# Mutating a minibinder against a histidine kinase dimerisation domain

The surface covered by the binder ran along the target's helices: a long strip of leucine, valine and alanine, interspersed with arginine, serine and threonine. The target was a signal transduction histidine kinase dimerisation/phosphoacceptor domain-containing protein from Gemmatimonadota, possibly just one domain of it.

Target sequence: MTDARRQAKEAAEAVREIIRRAGHELRNALSGVAVNVEVVRSRAGREGPAIELTAFAERASAQVEEASKLTDGLLAFVGSVLAAQAAGTLKVPGGHGAGSRIELMIYGDAAAAVLSDIARLASRIGVGVEQHGPSVILTILPEGKSHSKA

Starting binder, a 66-residue minibinder that met the target with two helices: MSRRLSPETRRVLRKVRGILREARYQKSILEEIHEIMGGNEELEEVIEIVQETIDGLETIESTLLS

Modelled complex:
């Protein structure tokens, strides 16, 4: 009971940290969208060539697509956590290794797509991803220490 | 009823509408995640930014069609 409660607390902390990092990254991407949208909004009622507005709208469009990928990754992650909790397979991998880690089990026909979405998010927030069959291990790395040479 | 729009204006409007669709979808997904988590301060801030962006895009659409 005490060990199960400790593992539940550690898993919850890892999930909260991933969501915190994803939220921060989403805020950064969506603030970029907001900046370009504001330029279009402020100039839309003025005289001038519409072609200048196109460039800002195109940049905003590209940035929202980036944010959409992060959102999809976050939904895939949260959905996988809920599924693992319901199945009793959400684990903190054995031992107190370097960095916070969480293990998910991803099954089914959509497993590759779910993993791809999670991996895309993970790469943006300093989270390592290892796959061993249906087992997916997420390792939360310290912020500011990227693996830029990996 | 969007006749008399220049090709450039139609192109901007098409982009604005595409961004609106995506932002509305993202908002609905983020609200779902926020509810699943029982509330989350970080996601509340993100949802607020998305809503401000949607509001701005709706204003742009109205302006370009007027």
């Amino acid at each position: 009971m005490t060990d199960a409660r400790r593992q539940a607390k550690e898993a919850a902390e890892a999930v909260r940290e991933i969501i915190r990092r994803a939220g921060h990254e989403l805020r950064n991407a969506l603030s970029g969208v907001a900046v370009n949208v504001e330029v279009v909004r402020s100039r839309a009622g003025r005289e001038g060539p519409a072609i200048e507005l196109t460039a800002f709208a195109e940049r905003a469009s590209a940035q929202v697509e980036e944010a959409s990928k992060l959102t999809d990754g976050l939904l895939a992650f949260v959905g996988s956590v809920l599924a693992a909790q319901a199945a009793g397979t959400l684990k903190v991998p054995g031992g107190h290794g370097a960095g916070s880690r969480i293990e998910l089990m991803i099954y089914g026909d959509a497993a590759a797509a779910v993993l791809s979405d999670i991996a895309r998010l993970a790469s943006r927030i300093g989270v390592g991803v290892e796959q061993h069959g249906p087992s997916v291990i997420l390792t939360i790395l310290p912020e500011g220490k990227s693996h830029s040479k990996a | 009823m969007s006749r008399r729009l220049s090709p450039e204006t139609r192109r901007v409007l098409r982009k604005v509408r595409g961004i609106l669709r995506e932002a509305r979808y993202q908002k609905s997904i983020l609200e779902e995640i926020h509810e699943i988590m029982g509330g989350n301060e970080e996601l509340e801030e993100v949802i607020e930014i998305v809503q401000e962006t949607i509001d701005g895009l709706e204003t742009i659409e109205s302006t370009l069609l007027s």

All structures and effects on binding here came from computation, not experiment. Each candidate was made from the best design so far and compared with it.

## Candidate 1: L30F, E42Q, E45R

The predicted affinity of the L30F, E42Q, E45R variant came out behind the starting design's. On the binder's second helix, E42 and E45 had formed salt bridges with target R27. Both vanished, and R45 put a like charge beside that arginine, a plausible cost. On the first helix, F30 kept target T71 and also reached target L26 and L30.

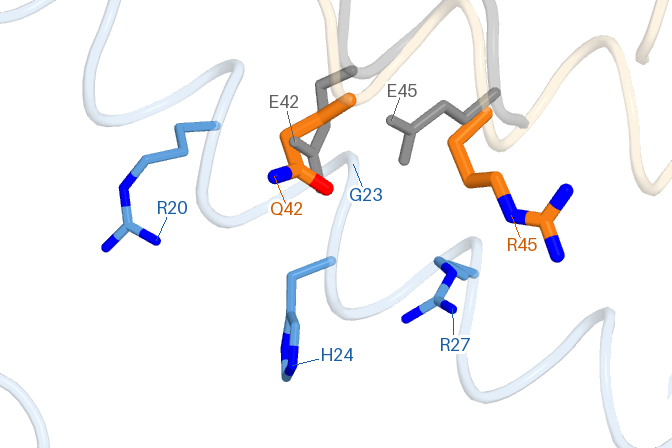
E42Q and E45R near target R20 and R27, with old side chains gray, new ones orange and target residues blue. Only one of the repeated predictions is pictured each time, with dashes for its possible hydrogen bonds; only those that persist from model to model count as bonds in the text.

## Candidate 2: I49V, V50A

The I49V, V50A form was predicted to grip the target far less tightly. Both mutations shortened hydrophobic side chains on the second helix. V49 kept target L30 but lost R27, while A50 only grazed that leucine. Together they probably left this nonpolar patch underfilled.

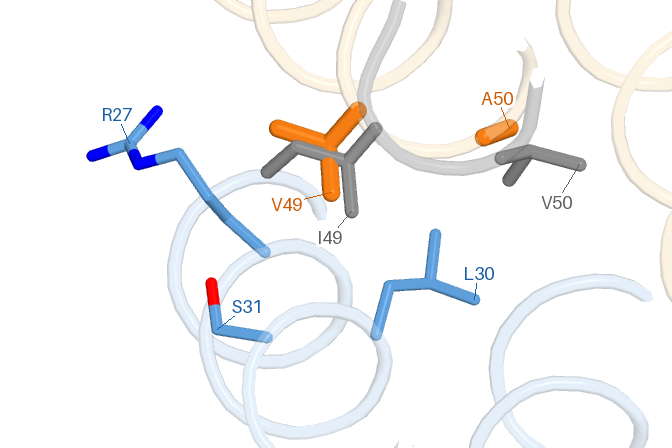
I49V and V50A beside target R27, L30 and S31.

## Candidate 3: E22Q, I36E, I49V

According to the structural model, E22Q, I36E and I49V greatly decreased binding. Binder Q22 lost the glutamate's hydrogen bond to target S68, and V49 again fell short of target R27. Near the end of the first helix, I36 had rested against target V78 and L82; E36 kept only L82 and brought a charge to a greasy spot. Any of these could have contributed.

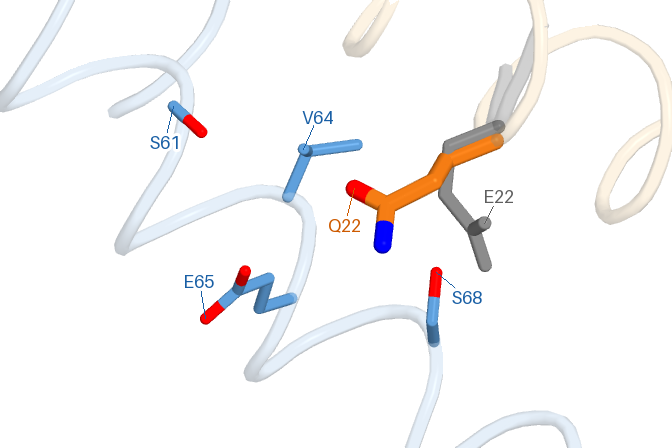
E22Q near target V64, E65 and S68.

## Candidate 4: R11K, E22Q, I49K

Introducing R11K, E22Q and I49K gave looser predicted binding. Binder K11 kept target T54 and added a salt bridge with E58. However, Q22 again lacked the bond to target S68, K49 lost target R27, and binder T59 slipped off target R41. These losses apparently outweighed the new charge pair.

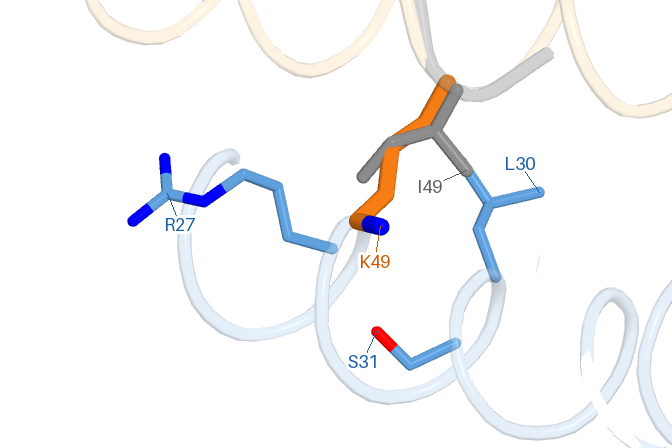
I49K beside target R27, L30 and S31.

## Candidate 5: K15E, L43E, I60K

With K15E, L43E and I60K, computed affinity came out far behind. The model could not place this binder reliably, so its new contacts were unknown. Previously, binder K15 had touched target A57, L43 had brushed L74, and I60 had lain against V37, V40 and R41. Putting charges in place of two hydrophobic residues may have been the trouble.

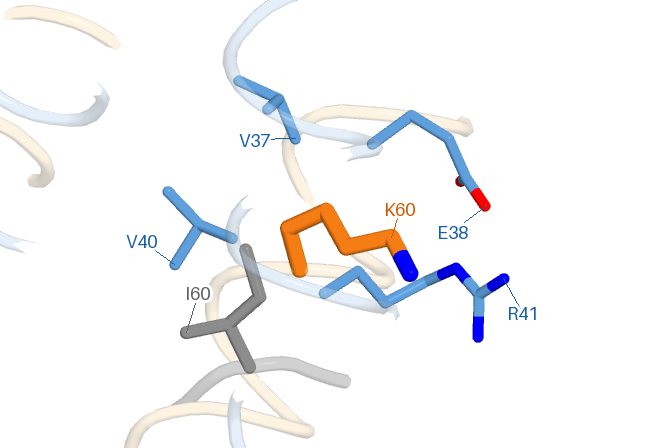
I60K, laid onto the earlier design's pose, near target V37, V40 and R41.

## Candidate 6: E22Y, M37R

The E22Y, M37R form held the target far less tightly in the prediction. Binder Y22 still touched target V64 and S68, but without the hydrogen bond. M37 had covered target I19, whereas R37 found no lasting partner, and binder I36 lost target V78. Both polar and hydrophobic contacts had suffered.

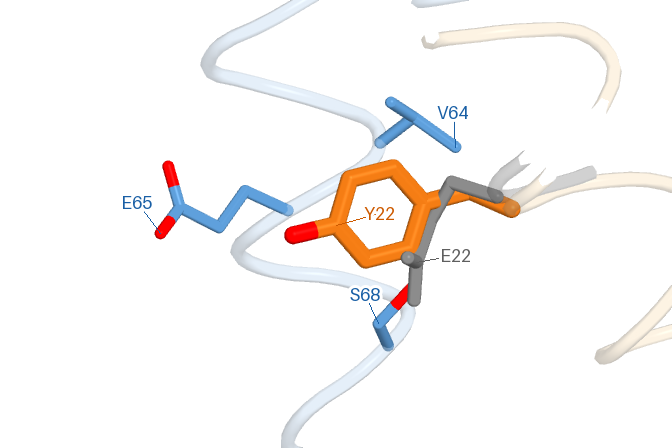
E22Y beside target V64, E65 and S68.

## Candidate 7: T53V, G56L

In the model, T53V and G56L greatly increased binding, making this the best design so far. Both second-helix positions had hardly reached the target. Now V53 sat against target V33 and A34, and L56 against target V37 and R41.

Valine exchanges threonine's hydroxyl for a methyl, which likely suited this nonpolar patch. Replacing glycine also tends to steady a helix. The two contributions could not be separated.

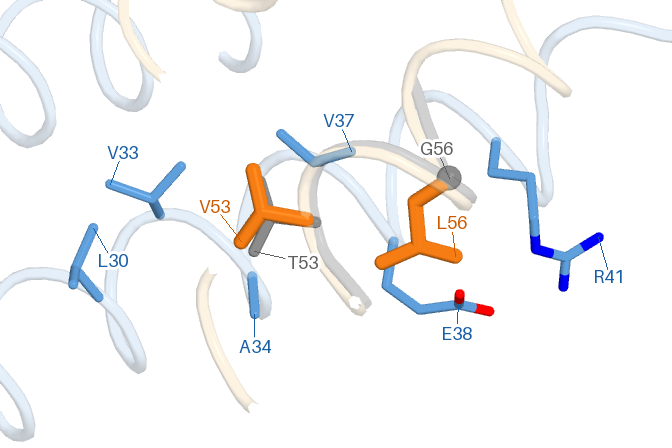
T53V and G56L facing target V33, A34, V37 and R41.

## Candidate 8: I19F, V46Q, T59Q

Adding I19F, V46Q and T59Q led to much looser predicted binding. No trustworthy bound arrangement emerged. Binder I19 had fitted against target A60, S61 and V64, V46 against G23, L26 and R27, and T59 against R41. A bulky ring at 19 or a polar amide at 46 could have spoiled the close fit.

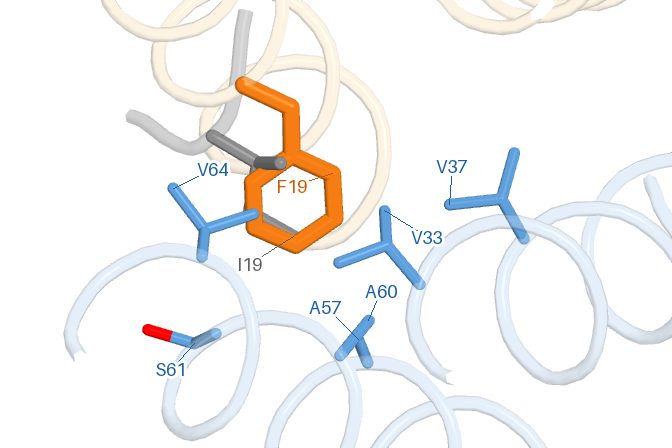
I19F near target A60, S61 and V64.

## Candidate 9: R11K, K15I, L56A

The R11K, K15I, L56A variant came out ahead in predicted affinity and became the best design so far, carrying V53 forward. Binder K11 again paired with target E58. I15 kept the contact with target A57, perhaps suiting its methyl group better than lysine had. A56 only skimmed target V37 and R41, suggesting that leucine's bulk was dispensable in this combination.

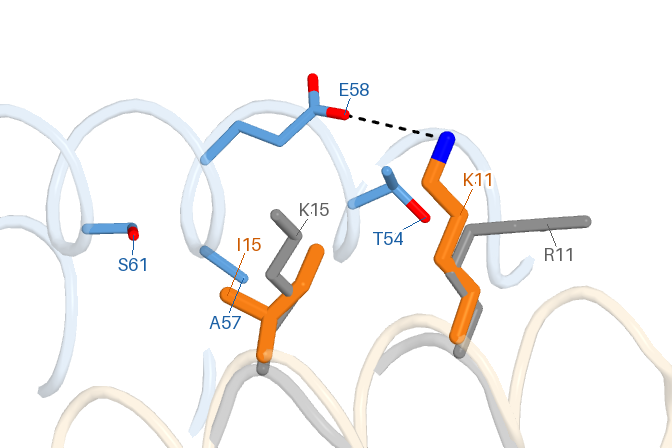
K15I and R11K near target T54, A57 and E58.

## Candidate 10: T59E, I60A, T63N

The T59E, I60A, T63N form was expected to grip about as tightly, so the mutations were not kept. Binder A60 gave up target V37 but retained V40 and R41. E59 formed a salt bridge with target R41, and N63 hydrogen-bonded to that arginine's backbone. The polar gains may have offset the lost packing.

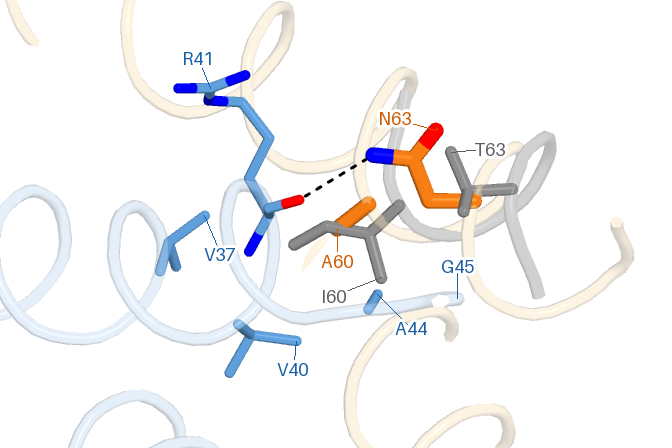
I60A and T63N near target V40, R41 and A44.

## Candidate 11: Q26N, I36L

According to the model, Q26N and I36L left binding essentially unaffected, and neither was adopted. The shorter N26 lost the hydrogen bond to the backbone of target V64, but kept one to S68 and gained one to T71. Binder L36 covered target V78 and L82 as isoleucine had. Both apparently preserved the chemistry their sites needed.

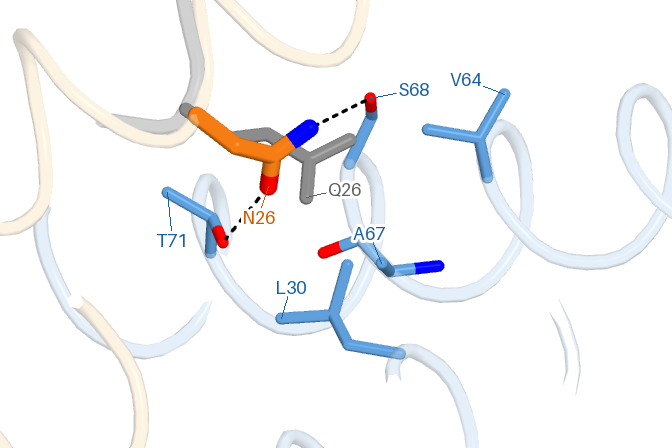
Q26N among target V64, A67, S68 and T71.

## Candidate 12: L30Q, I60A, T63N

With L30Q, I60A and T63N introduced, predicted binding held roughly steady, and the best design so far stayed. Binder Q30 replaced a nonpolar contact with target T71 by a hydrogen bond, which threonine's hydroxyl allows. A60 again lost target V37 while N63 bonded to the backbone of target R41, this time without E59 alongside.

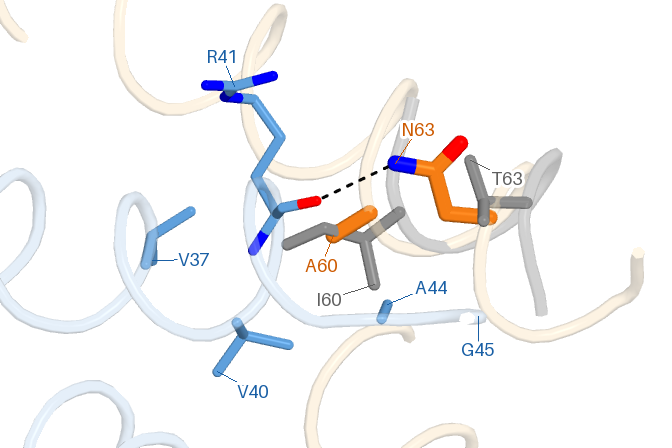
I60A and T63N beside target V37, V40, R41 and A44.

## Candidate 13: I36M, I60W

The modelled affinity of the I36M, I60W variant fell far behind. Binder M36 exchanged target V78 for L75, and W60 left target R41 to reach A57. Elsewhere on the second helix, L43, V46 and V53 lost target I19, R27 and A34, respectively. The large tryptophan may have levered that helix out of position.

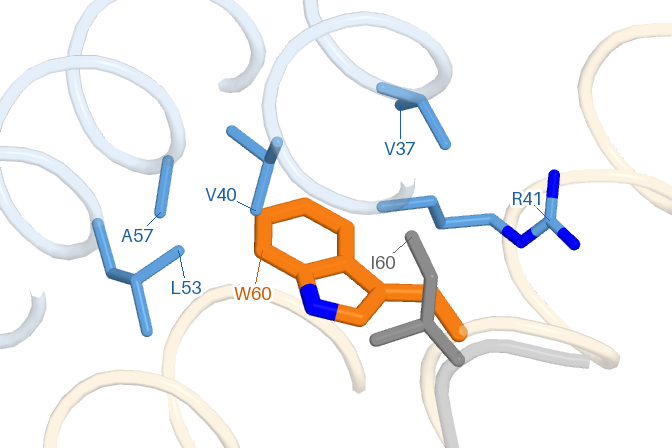
I60W among target V37, V40, R41 and A57.

## Candidate 14: E22Y, M37R

On the updated background, the E22Y, M37R form was predicted to hold on far less tightly. This time the model found no dependable placement. The pair removed the binder glutamate that bonded to target S68 and the methionine that covered target I19, and the intervening gains evidently did not compensate.

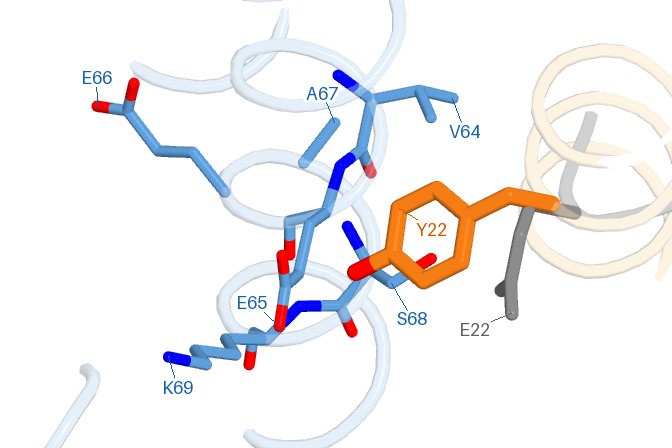
E22Y, laid onto the earlier design's pose, near target V64, E65 and S68.

## Candidate 15: E22T, L57F

The structural model indicated that E22T and L57F decreased binding. Binder T22 touched target V64 and E65 but lost the bond to S68. F57 kept target V37 and added A60, yet binder V50 and V53 lost target L30 and A34, and Q26 rearranged its hydrogen bonds. The ring may have displaced its neighbors.

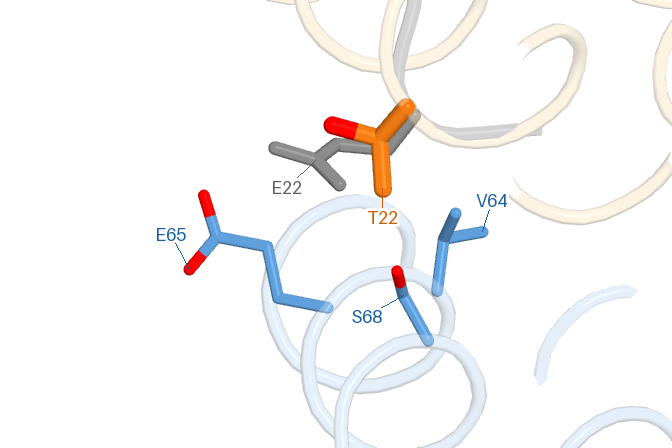
E22T beside target V64, E65 and S68.

## Candidate 16: A23V, I29L

Introducing A23V and I29L loosened predicted binding. On the first helix, V23 made fuller contact with target V64 than alanine had, while L29 kept target T71 but lost L75. Leucine's different branching may have fitted less well, or valine may have crowded the interface.

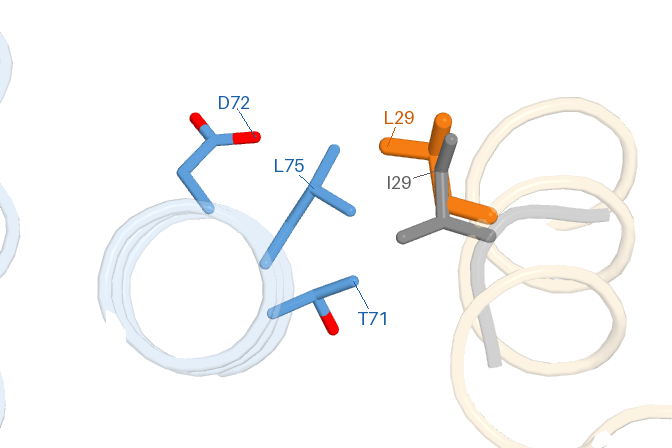
I29L near target T71, D72 and L75.

## Candidate 17: E8Y, E42M, I60Q

For E8Y, E42M and I60Q, predicted affinity came out far behind. Binder Y8 gained hydrogen bonds to the backbone of target A50 and T54, but nearby K11 lost its salt bridge and V12 lost target T54. M42 moved from target R20 to G23. Q60 lost target V37, but so had the tolerated alanine, so that loss alone did not explain the drop.

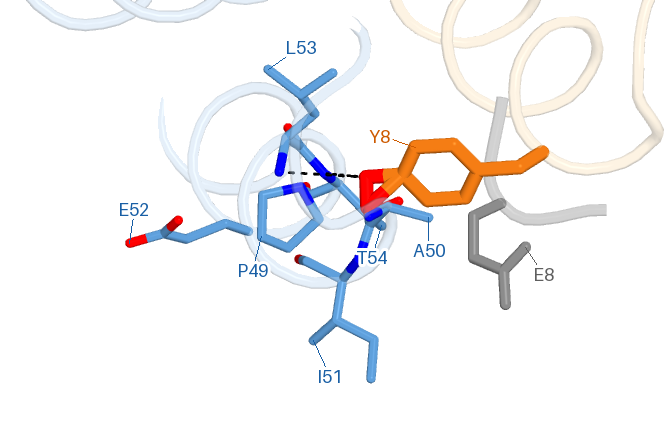
E8Y near target A50, L53 and T54.

## Candidate 18: Y25I, V53S

The Y25I, V53S form gripped less tightly in the model. Binder Y25 had hydrogen-bonded to target D72, which isoleucine could not do, and E22's bond to target S68 also disappeared. S53 made only glancing contact with target V33 and A34, much like the original threonine. That fitted a preference for a nonpolar residue there, though Y25I could share the blame.

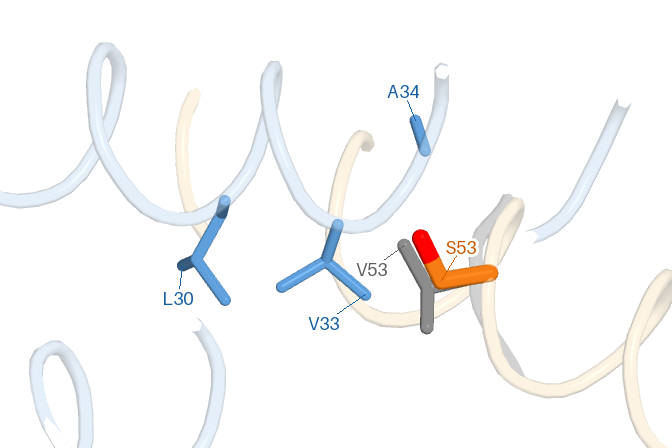
V53S facing target L30, V33 and A34.

## What this target wants from a binder

The overall best was candidate 9, carrying R11K, K15I, T53V and G56A relative to the start. It was predicted to bind far better than the starting design, with a confidently modelled interface.

Final sequence: MSRRLSPETRKVLRIVRGILREARYQKSILEEIHEIMGGNEELEEVIEIVQEVIDALETIESTLLS

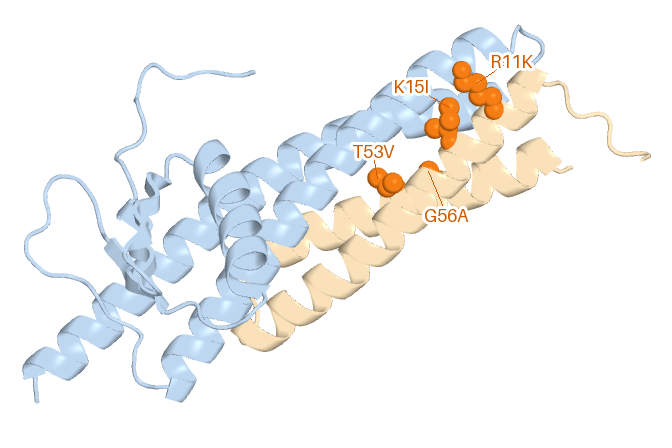
The final complex, with the target pale blue, the binder pale orange and side chains that differ from the start as orange spheres.

Since mutations always came in groups, preferences at individual positions remain inferences. The predictions favored medium-sized hydrophobic side chains along both binder helices. On the first, I15 and I19 covered target A57 through V64, while I29, I33, I36 and M37 covered target T71, L74, L75, V78, L82 and I19. On the second, V46, I49, V50, V53 and L57 followed the target from G23 to V37.

The favored polar residues had specific partners: binder K11 with target E58, E22 and Q26 with S68, Y25 with D72, and E45 with R27. Alanine sufficed at binder position 56, and the model tolerated N26 with L36, as well as A60 and N63 with either Q30 or E59.

The predictions argued against shortening binder residues 49 and 50, putting charges at 36, 37 or 43, placing a positive charge at 45, and replacing E22. They also disfavored candidates with large aromatic rings at binder positions 19, 30, 57 or 60. Overall, they favored snug aliphatic packing with well-matched polar partners alongside.